Mutating a nanobody against a LexA repressor DNA-binding domain

The target was a LexA repressor DNA-binding domain-containing protein from Domibacillus.

Target sequence, possibly one domain of that protein: MLKQLSARQQKMLLYINEFVRTKNYPPTIREIGEAVELKSASTVKGHLDRLKESGYVTWEDRKPRTLRVTEKFIL

Starting nanobody, numbered sequentially along the chain: QVQLVESGGGLVQAGGSLRLSCAASGFPVSRAIMYWYRQAPGKEREWVAAIVVRFDFQEYADSVKGRFTISRDNAKNTVYLQMNSLKPEDTAVYYCYVQQRGEYWGQGTQVTVSA

Here is the predicted structure of the unmutated complex.
Amino acid sequence: MLKQLSARQQKMLLYINEFVRTKNYPPTIREIGEAVELKSASTVKGHLDRLKESGYVTWEDRKPRTLRVTEKFIL
Amino acid sequence: QVQLVESGGGLVQAGGSLRLSCAASGFPVSRAIMYWYRQAPGKEREWVAAIVVRFDFQEYADSVKGRFTISRDNAKNTVYLQMNSLKPEDTAVYYCYVQQRGEYWGQGTQVTVSA
Repeated sequence: MLKQLSARQQKMLLYINEFVRTKNYPPTIREIGEAVELKSASTVKGHLDRLKESGYVTWEDRKPRTLRVTEKFIL
Repeated sequence: QVQLVESGGGLVQAGGSLRLSCAASGFPVSRAIMYWYRQAPGKEREWVAAIVVRFDFQEYADSVKGRFTISRDNAKNTVYLQMNSLKPEDTAVYYCYVQQRGEYWGQGTQVTVSA
């Protein structure tokens, strides 16, 4: 089975996509953690880093509020 | 052109069930993320359910988990929302939504749940 997203990762991506679409800015690490039932900010960040490496999310490291899903997840 | 047409709404007593349909045209639902939203009178539109059709992954708002099921029929280019154990609080206009080089909403279908 080639790279499969876990249920938590899919929920995380769907939440980020919907949040950015409706709010026009990304959710905070805390908001993401609450949405997927992860208490630790470092754990959430670890998931986001892995998702970026896999091409599902993107952001600019020195520019705030640039987190969004990529077309790899949307289509 | 992208078009979404909802149907299946109506009046039902609390505890009852309804199935909503969203017939899509202009794109294949099999390659989309399809959403259901609802808007009660005087309230902001709220997300209800989504299906990432490509991965067969569904997610629901907490208020409907265990009662509502989103599904699809790719051959009919249609998504469904099965609504069970309906409550008066579920009364709203229900909208189908997709993002395809733009945002597209259906016209909405009214669901009214009487006590």

All structures and outcomes here were predicted by computation, and none was measured.

1. Due to Ile33Arg, in the nanobody's CDR1, the predicted interaction was undermined. A branched hydrophobic side chain became a long, positively charged one. Neither version could be placed reliably on the target, so no contact explained the loss, and the starting design remained the incumbent.

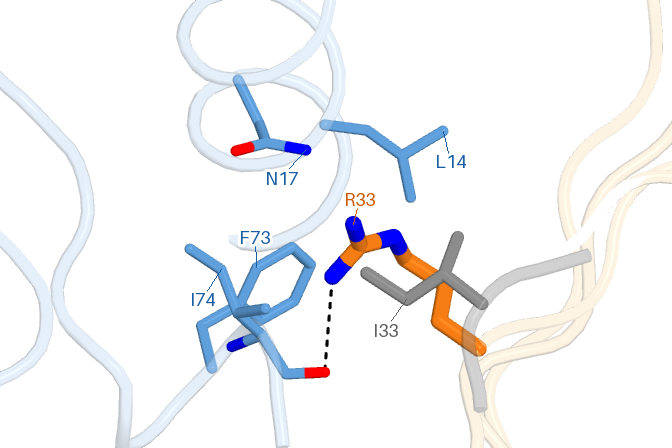
Ile33Arg, with the old side chain in gray, the new one in orange, and target Leu14, Asn17, Phe73 and Ile74 in blue. Dashes in these pictures mark polar contacts in a single prediction; only those that persist from model to model count as bonds in the text.

2. It seemed that Phe57Asp, when placed in the incumbent's CDR2, was unfavorable to predicted binding. Trading an aromatic ring for a small acid may have removed useful hydrophobic surface, but the binding geometry was uncertain both before and after.

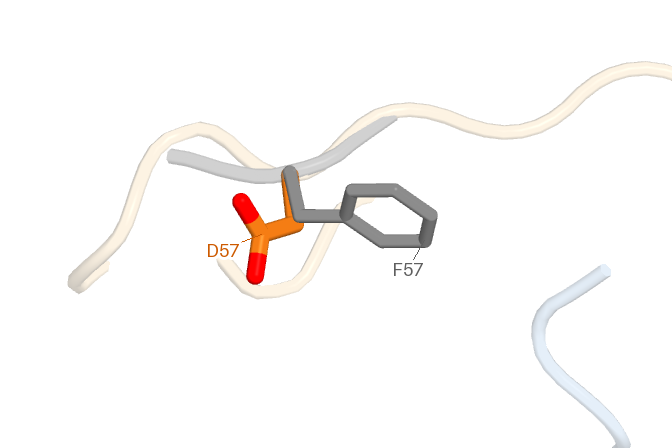
Phe57Asp, with the old binder laid onto the new pose and no target residue close enough to draw.

3. Here Tyr35Arg + Tyr97Asp kept predicted binding about steady. In CDR1, Arg35 lay against target Glu18 and Arg21, forming a salt bridge with the former, while Asp97 in CDR3 only grazed the latter. Repulsion between the arginines may have offset the salt bridge. The incumbent stayed.

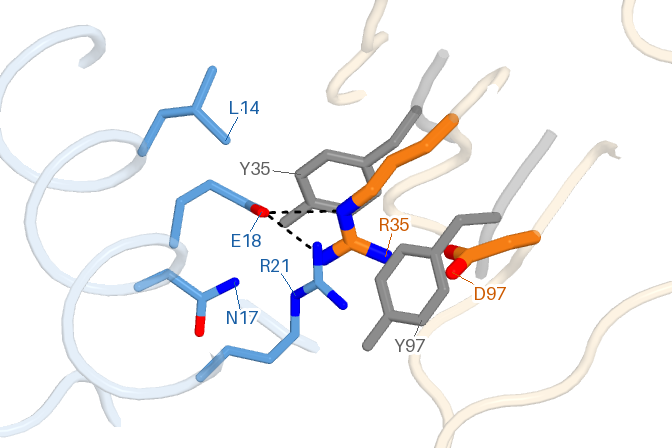
Tyr35Arg + Tyr97Asp, with target Leu14, Asn17, Glu18 and Arg21.

4. The outcome of Arg31Tyr + Val52Tyr for engagement of the target was a predicted loss. This candidate added bulky rings to CDR1 and CDR2 and removed a positive charge. With no dependable model of the complex, the cause remained open, as did each mutation's share.

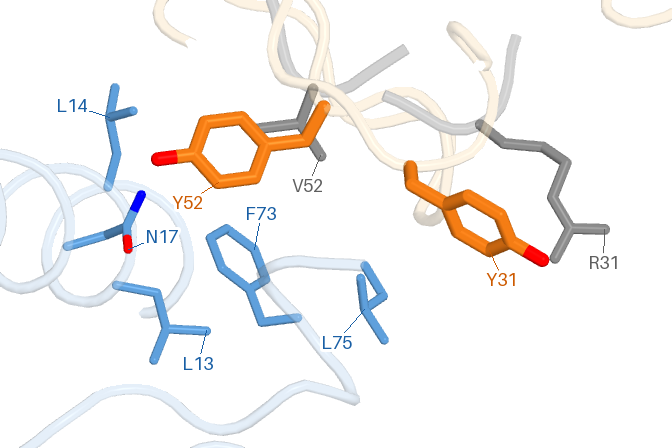
Arg31Tyr + Val52Tyr, with target Leu13, Leu14, Asn17, Phe73 and Leu75.

5. Computed affinity following Tyr35Phe + Tyr97Trp turned out lower. Binder position 35 lost its hydroxyl and position 97 gained a larger ring system. The nanobody's placement remained uncertain, leaving no contacts to interpret.

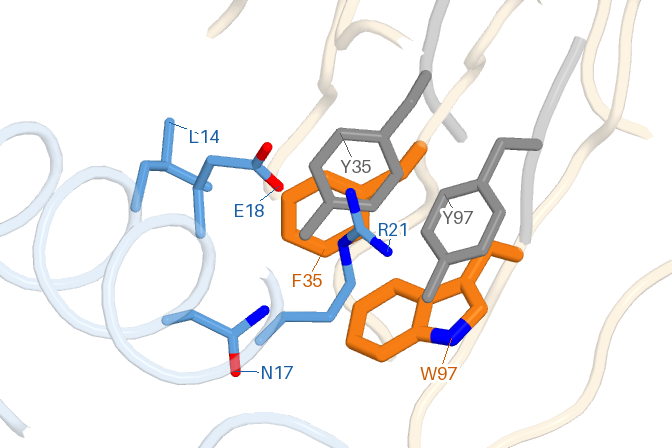
Tyr35Phe + Tyr97Trp, with target Leu14, Asn17, Glu18 and Arg21.

6. With Arg54Ala swapped in, the nanobody ended up a weaker predicted binder. A long, charged CDR2 side chain was cut back to a methyl group, but neither model was trustworthy enough to show what the arginine had contributed.

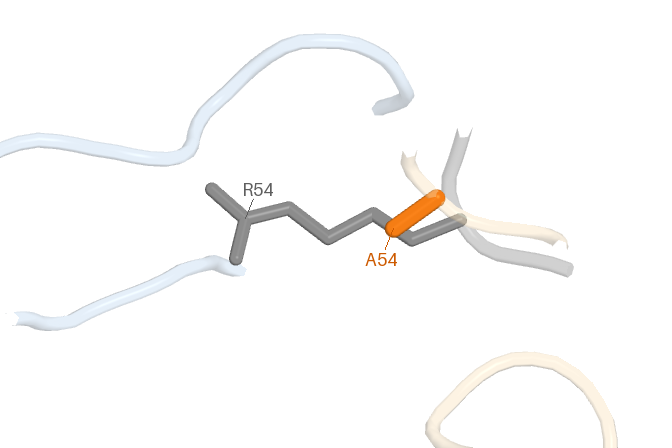
Arg54Ala, with the old binder laid onto the new pose and no target residue within drawing range.

7. Due to Tyr97Leu, the predicted interaction was reinforced, and this candidate became the incumbent. The nanobody now had a credible position on the target, although Leu97 itself only brushed target Arg21. So light a contact hardly explained the gain. More plausibly, a bulky aromatic ring here had hindered the surrounding surfaces from meeting.

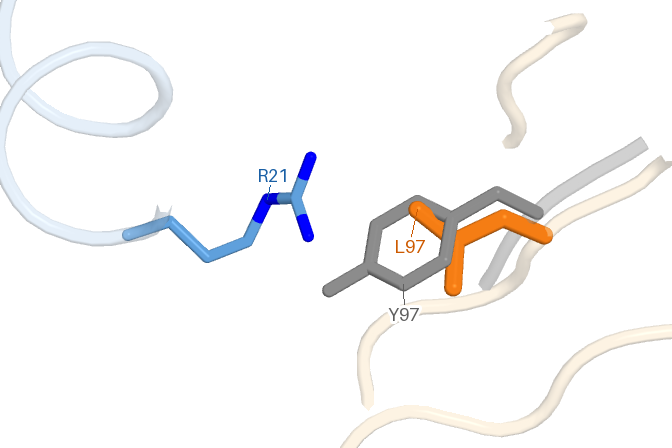
Tyr97Leu, with target Arg21.

8. It seemed that Phe55Asn + Gln99Lys, when placed in the new incumbent, was unfavorable to modelled binding. In CDR2, Phe55 had rested against target Leu5, Gln10, Tyr56 and Phe73. In CDR3, Gln99 had hydrogen-bonded to target Asn17 and touched Arg21 and Ile74. The candidate could no longer be positioned reliably. Lysine near that arginine may have been repelled, but either mutation could have been responsible.

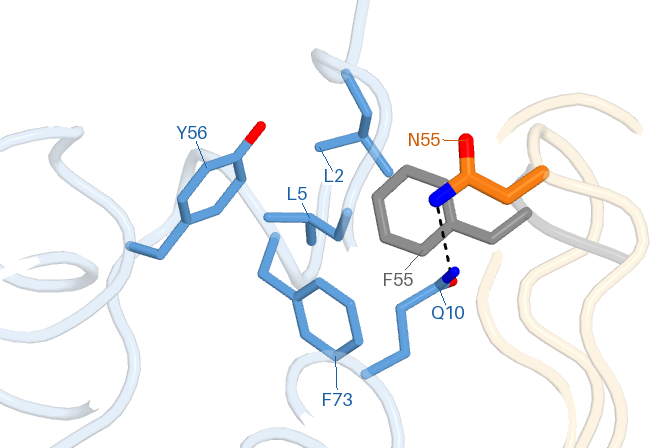
Phe55Asn, with target Leu2, Leu5, Gln10, Tyr56 and Phe73.

9. Here Phe55Thr raised predicted binding greatly, and it joined Leu97 in the incumbent. Threonine gave up the ring's contacts with target Leu5, Tyr56 and Phe73, settling against Leu2 and hydrogen-bonding to Gln10. Elsewhere, binder Ile33 and Val52 reached target Leu14 as binder Ala50 left it, and framework Tyr37 met target Glu18. A compact side chain with a hydroxyl apparently suited the glutamine's amide and let the nanobody sit better along the target's helical surface.

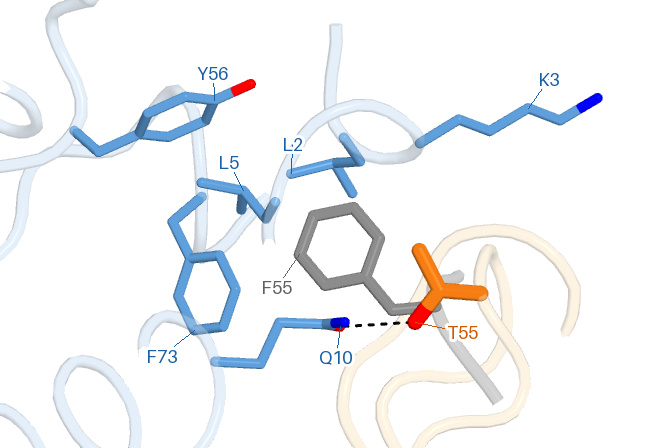
Phe55Thr, with target Leu2, Lys3, Leu5, Gln10, Tyr56 and Phe73.

10. The outcome of Tyr35His + Glu103Asp was a predicted improvement, and both mutations were carried forward. Whereas Tyr35 had touched target Leu14, His35 lay against target Glu18 and hydrogen-bonded to it. In CDR3, the shorter Asp103 kept the salt bridge to target Arg21 and now also nestled against it. Binder Tyr37, Trp47 and Ala50 gained contacts, though Ile33 left target Leu14 and Tyr37 lost its hydrogen bond to target Arg21. Better pairing with the target's charged side chains probably helped, but neither mutation was tested alone.

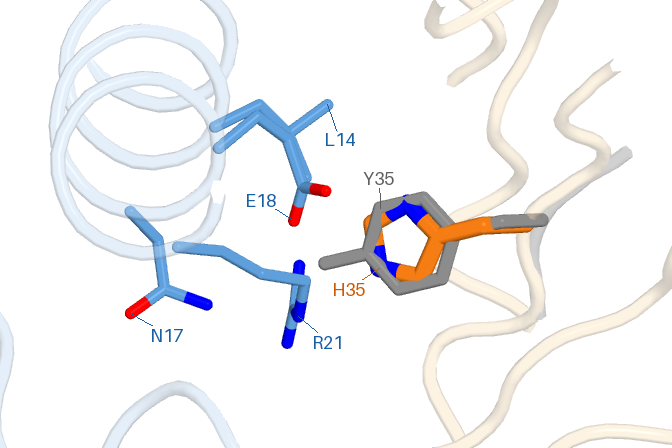
Tyr35His, with target Leu14, Asn17, Glu18 and Arg21.

11. Predicted affinity following Thr55Trp + Gln99Asn turned out far lower. Trp55 reached target Leu5, Tyr56 and Phe73, even bonding to the Phe73 backbone, but surrendered threonine's hydrogen bond to Gln10 and its contacts with Leu2 and Lys3. The shorter Asn99 merely leaned on target Arg21, losing glutamine's hydrogen bonds to Asn17 and Arg21 and its contact with Ile74. Excess bulk at one position and insufficient reach at the other may both have mattered.

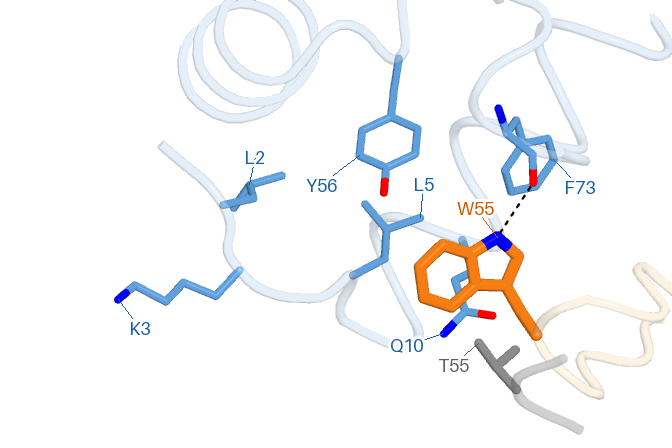
Thr55Trp, with target Leu2, Lys3, Leu5, Gln10, Tyr56 and Phe73.

12. With Ile33Leu swapped in, the nanobody was predicted to bind more weakly. The side chain moved from target Phe73 to Leu14. Although some contacts formed elsewhere, target Arg21 lost its contact with binder Leu97 and its hydrogen bond with binder Gln99. Since leucine and isoleucine are isomers, the result suggested that shape mattered here, beyond hydrophobicity alone.

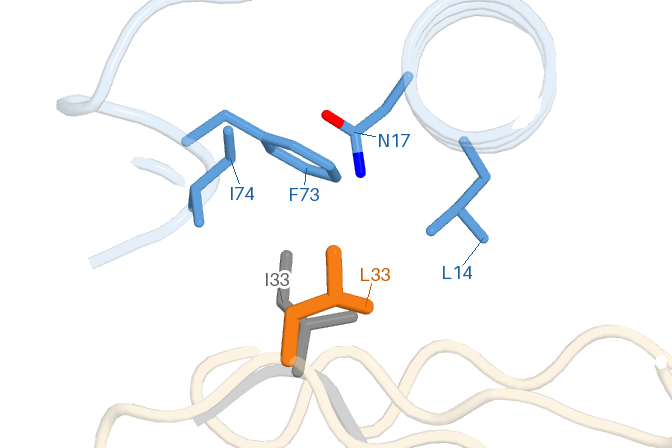
Ile33Leu, with target Leu14, Asn17, Phe73 and Ile74.

13. Due to Glu59Arg + Leu97Trp, the modelled interaction was severely undermined, and no reliable complex emerged. Glu59 in CDR2 had formed a salt bridge with target Lys11, while Leu97 had rested on target Arg21. Reversing the charge probably introduced repulsion, and tryptophan may have crowded the arginine, though the effects could not be separated.

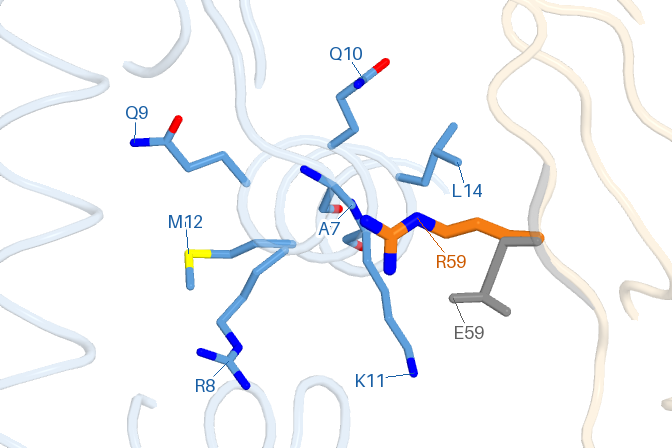
Glu59Arg, with the candidate laid onto the earlier design's pose, near target residues including Ala7, Gln10, Lys11 and Leu14.

14. It seemed that Phe57Asp + Arg101Val was highly unfavorable to predicted binding, leaving the nanobody's placement uncertain. Phe57 had covered target Ala7, Gln10, Lys11 and Leu14. Arg101 in CDR3 had formed a salt bridge with target Glu71 and touched Leu75. Aspartate is a poor substitute for a nonpolar ring and valine cannot pair with an acid, so both mutations were plausible causes.

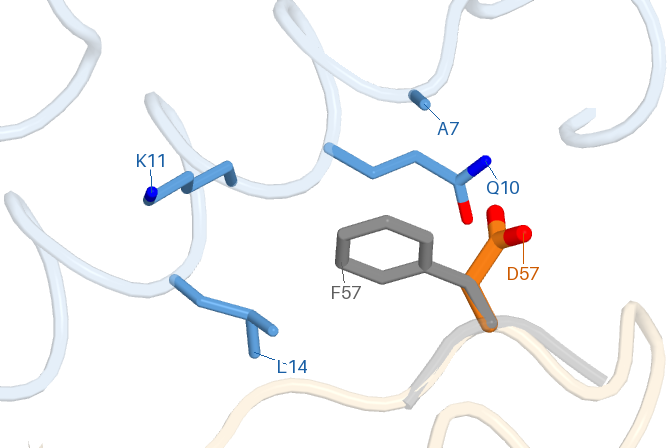
Phe57Asp, with the candidate laid onto the earlier design's pose, near target Ala7, Gln10, Lys11 and Leu14.

15. Here Phe57Gln lowered computed binding. Glutamine stayed against target Ala7 and Gln10 and added a hydrogen bond to the Ala7 backbone, but lost the ring's contacts with Lys11 and Leu14. Binder Ala50 also left target Leu14, while binder Glu59 reached it. The new hydrogen bond apparently did not repay the loss of hydrophobic surface.

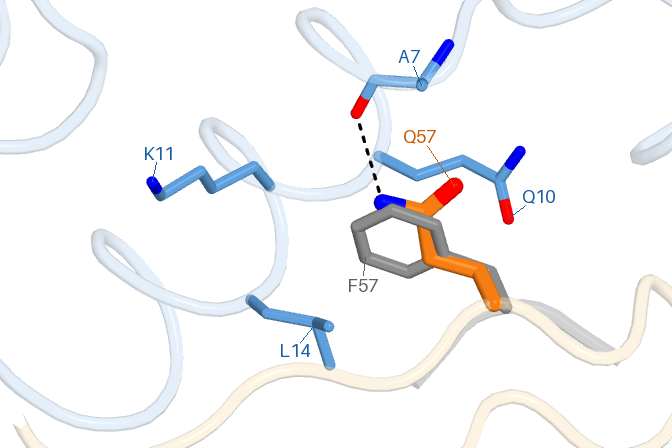
Phe57Gln, with target Ala7, Gln10, Lys11 and Leu14.

16. The outcome of Phe57Leu for predicted engagement was essentially no change, and the incumbent kept Phe57. Like glutamine, leucine touched only target Ala7 and Gln10, with binder Glu59 reaching target Leu14, but this time binder Ala50 held its contact. The comparison suggested that position 57 needed nonpolar character more than an aromatic ring.

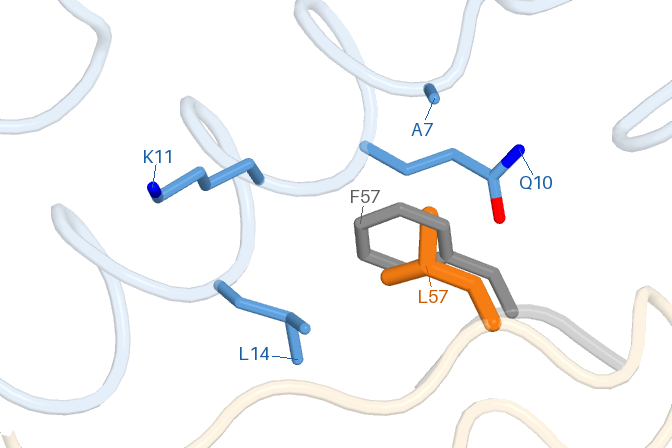
Phe57Leu, with target Ala7, Gln10, Lys11 and Leu14.

17. Expected affinity following Gln100Tyr turned out far lower. In CDR3, Gln100 had only skimmed target Leu75, whereas tyrosine lay against it, and binder Ile33 gained contact with target Ile74. However, the neighboring binder residue Arg101 lost its salt bridge to target Glu71. Accommodating the ring may have shifted the loop, sacrificing a charge pair worth more than the added packing.

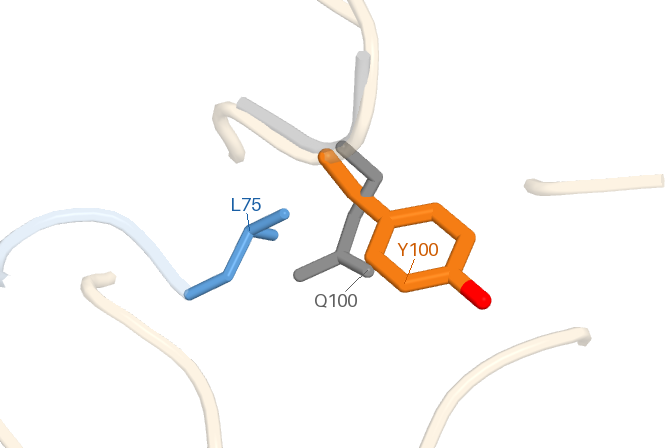
Gln100Tyr, with target Leu75.

18. With Asp103Tyr swapped in, the nanobody ended up a weaker binder in the prediction. Tyrosine still touched target Arg21 but, being neutral, could not maintain the salt bridge, which was the likeliest cause. Nearby contacts also rearranged: binder Ile33 gained packing, while Tyr37, Trp47 and Ala50 lost theirs against target Thr22, Glu18 and Leu14, respectively.

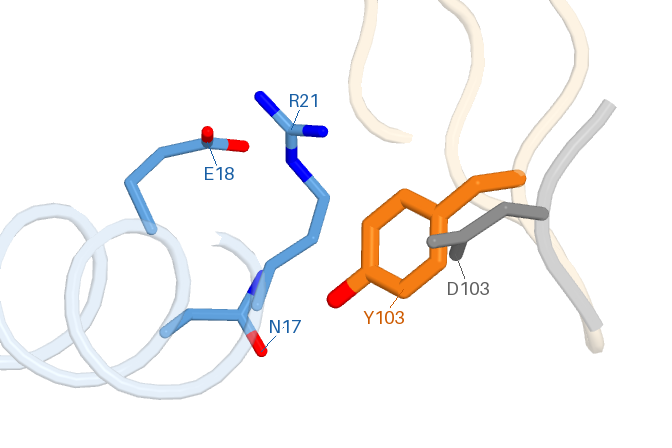
Asp103Tyr, with target Asn17, Glu18 and Arg21.

19. Due to Thr55His, the predicted interaction was sharply undermined. Histidine abandoned target Leu2, Lys3 and Gln10, including the hydrogen bond to Gln10, for target Tyr56, Phe73 and a bond to the Lys72 backbone. Binder Val52 and Arg54 also lost their hold on target Leu14 and Leu2, respectively. Like phenylalanine and tryptophan, this ring reached toward the target's aromatic residues, apparently at the expense of CDR2's fit.

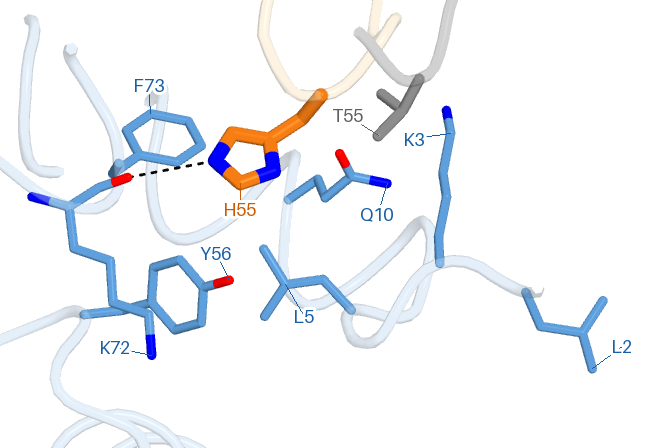
Thr55His, with target Leu2, Lys3, Leu5, Gln10, Tyr56, Lys72 and Phe73.

The best design overall was candidate 10, carrying Tyr35His + Phe55Thr + Tyr97Leu + Glu103Asp. Its predicted binding was far better than the starting nanobody's, and its interface was modelled with confidence.

Final sequence: QVQLVESGGGLVQAGGSLRLSCAASGFPVSRAIMHWYRQAPGKEREWVAAIVVRTDFQEYADSVKGRFTISRDNAKNTVYLQMNSLKPEDTAVYYCLVQQRGDYWGQGTQVTVSA

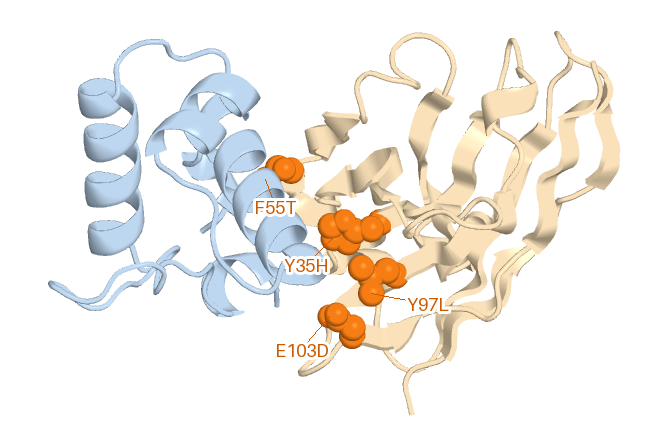
The whole final complex, with the target in pale blue, the binder in pale orange and the side chains that differ from the start as orange spheres.

What, then, did this target want from a binder? Along its helical surface from Ala7 to Leu14, the predictions favored nonpolar cover: phenylalanine or leucine at binder position 57, accompanied by Ala50 and Val52. At binder position 33, beside target Phe73, they preferred isoleucine to leucine. The clearest single gain came from the compact Thr55, hydrogen-bonded to target Gln10.

Around this patch, the predictions favored complementary polar groups. Binder His35 and Tyr37 hydrogen-bonded to target Glu18, and binder Gln99 to target Asn17 and Arg21. Acids at binder positions 59 and 103 paired with target Lys11 and Arg21, while binder Arg101 paired with target Glu71. Several of these preferences rested on paired mutations or modelled contacts alone, and were correspondingly less certain. At binder position 97, a modest aliphatic side chain served better than tyrosine.

The predictions argued against rings at binder positions 55, 97 and 100, polar or acidic replacements at 57, and mutations that broke the salt bridges. Added packing or a new backbone hydrogen bond was a poor trade when it displaced a well-matched side-chain interaction.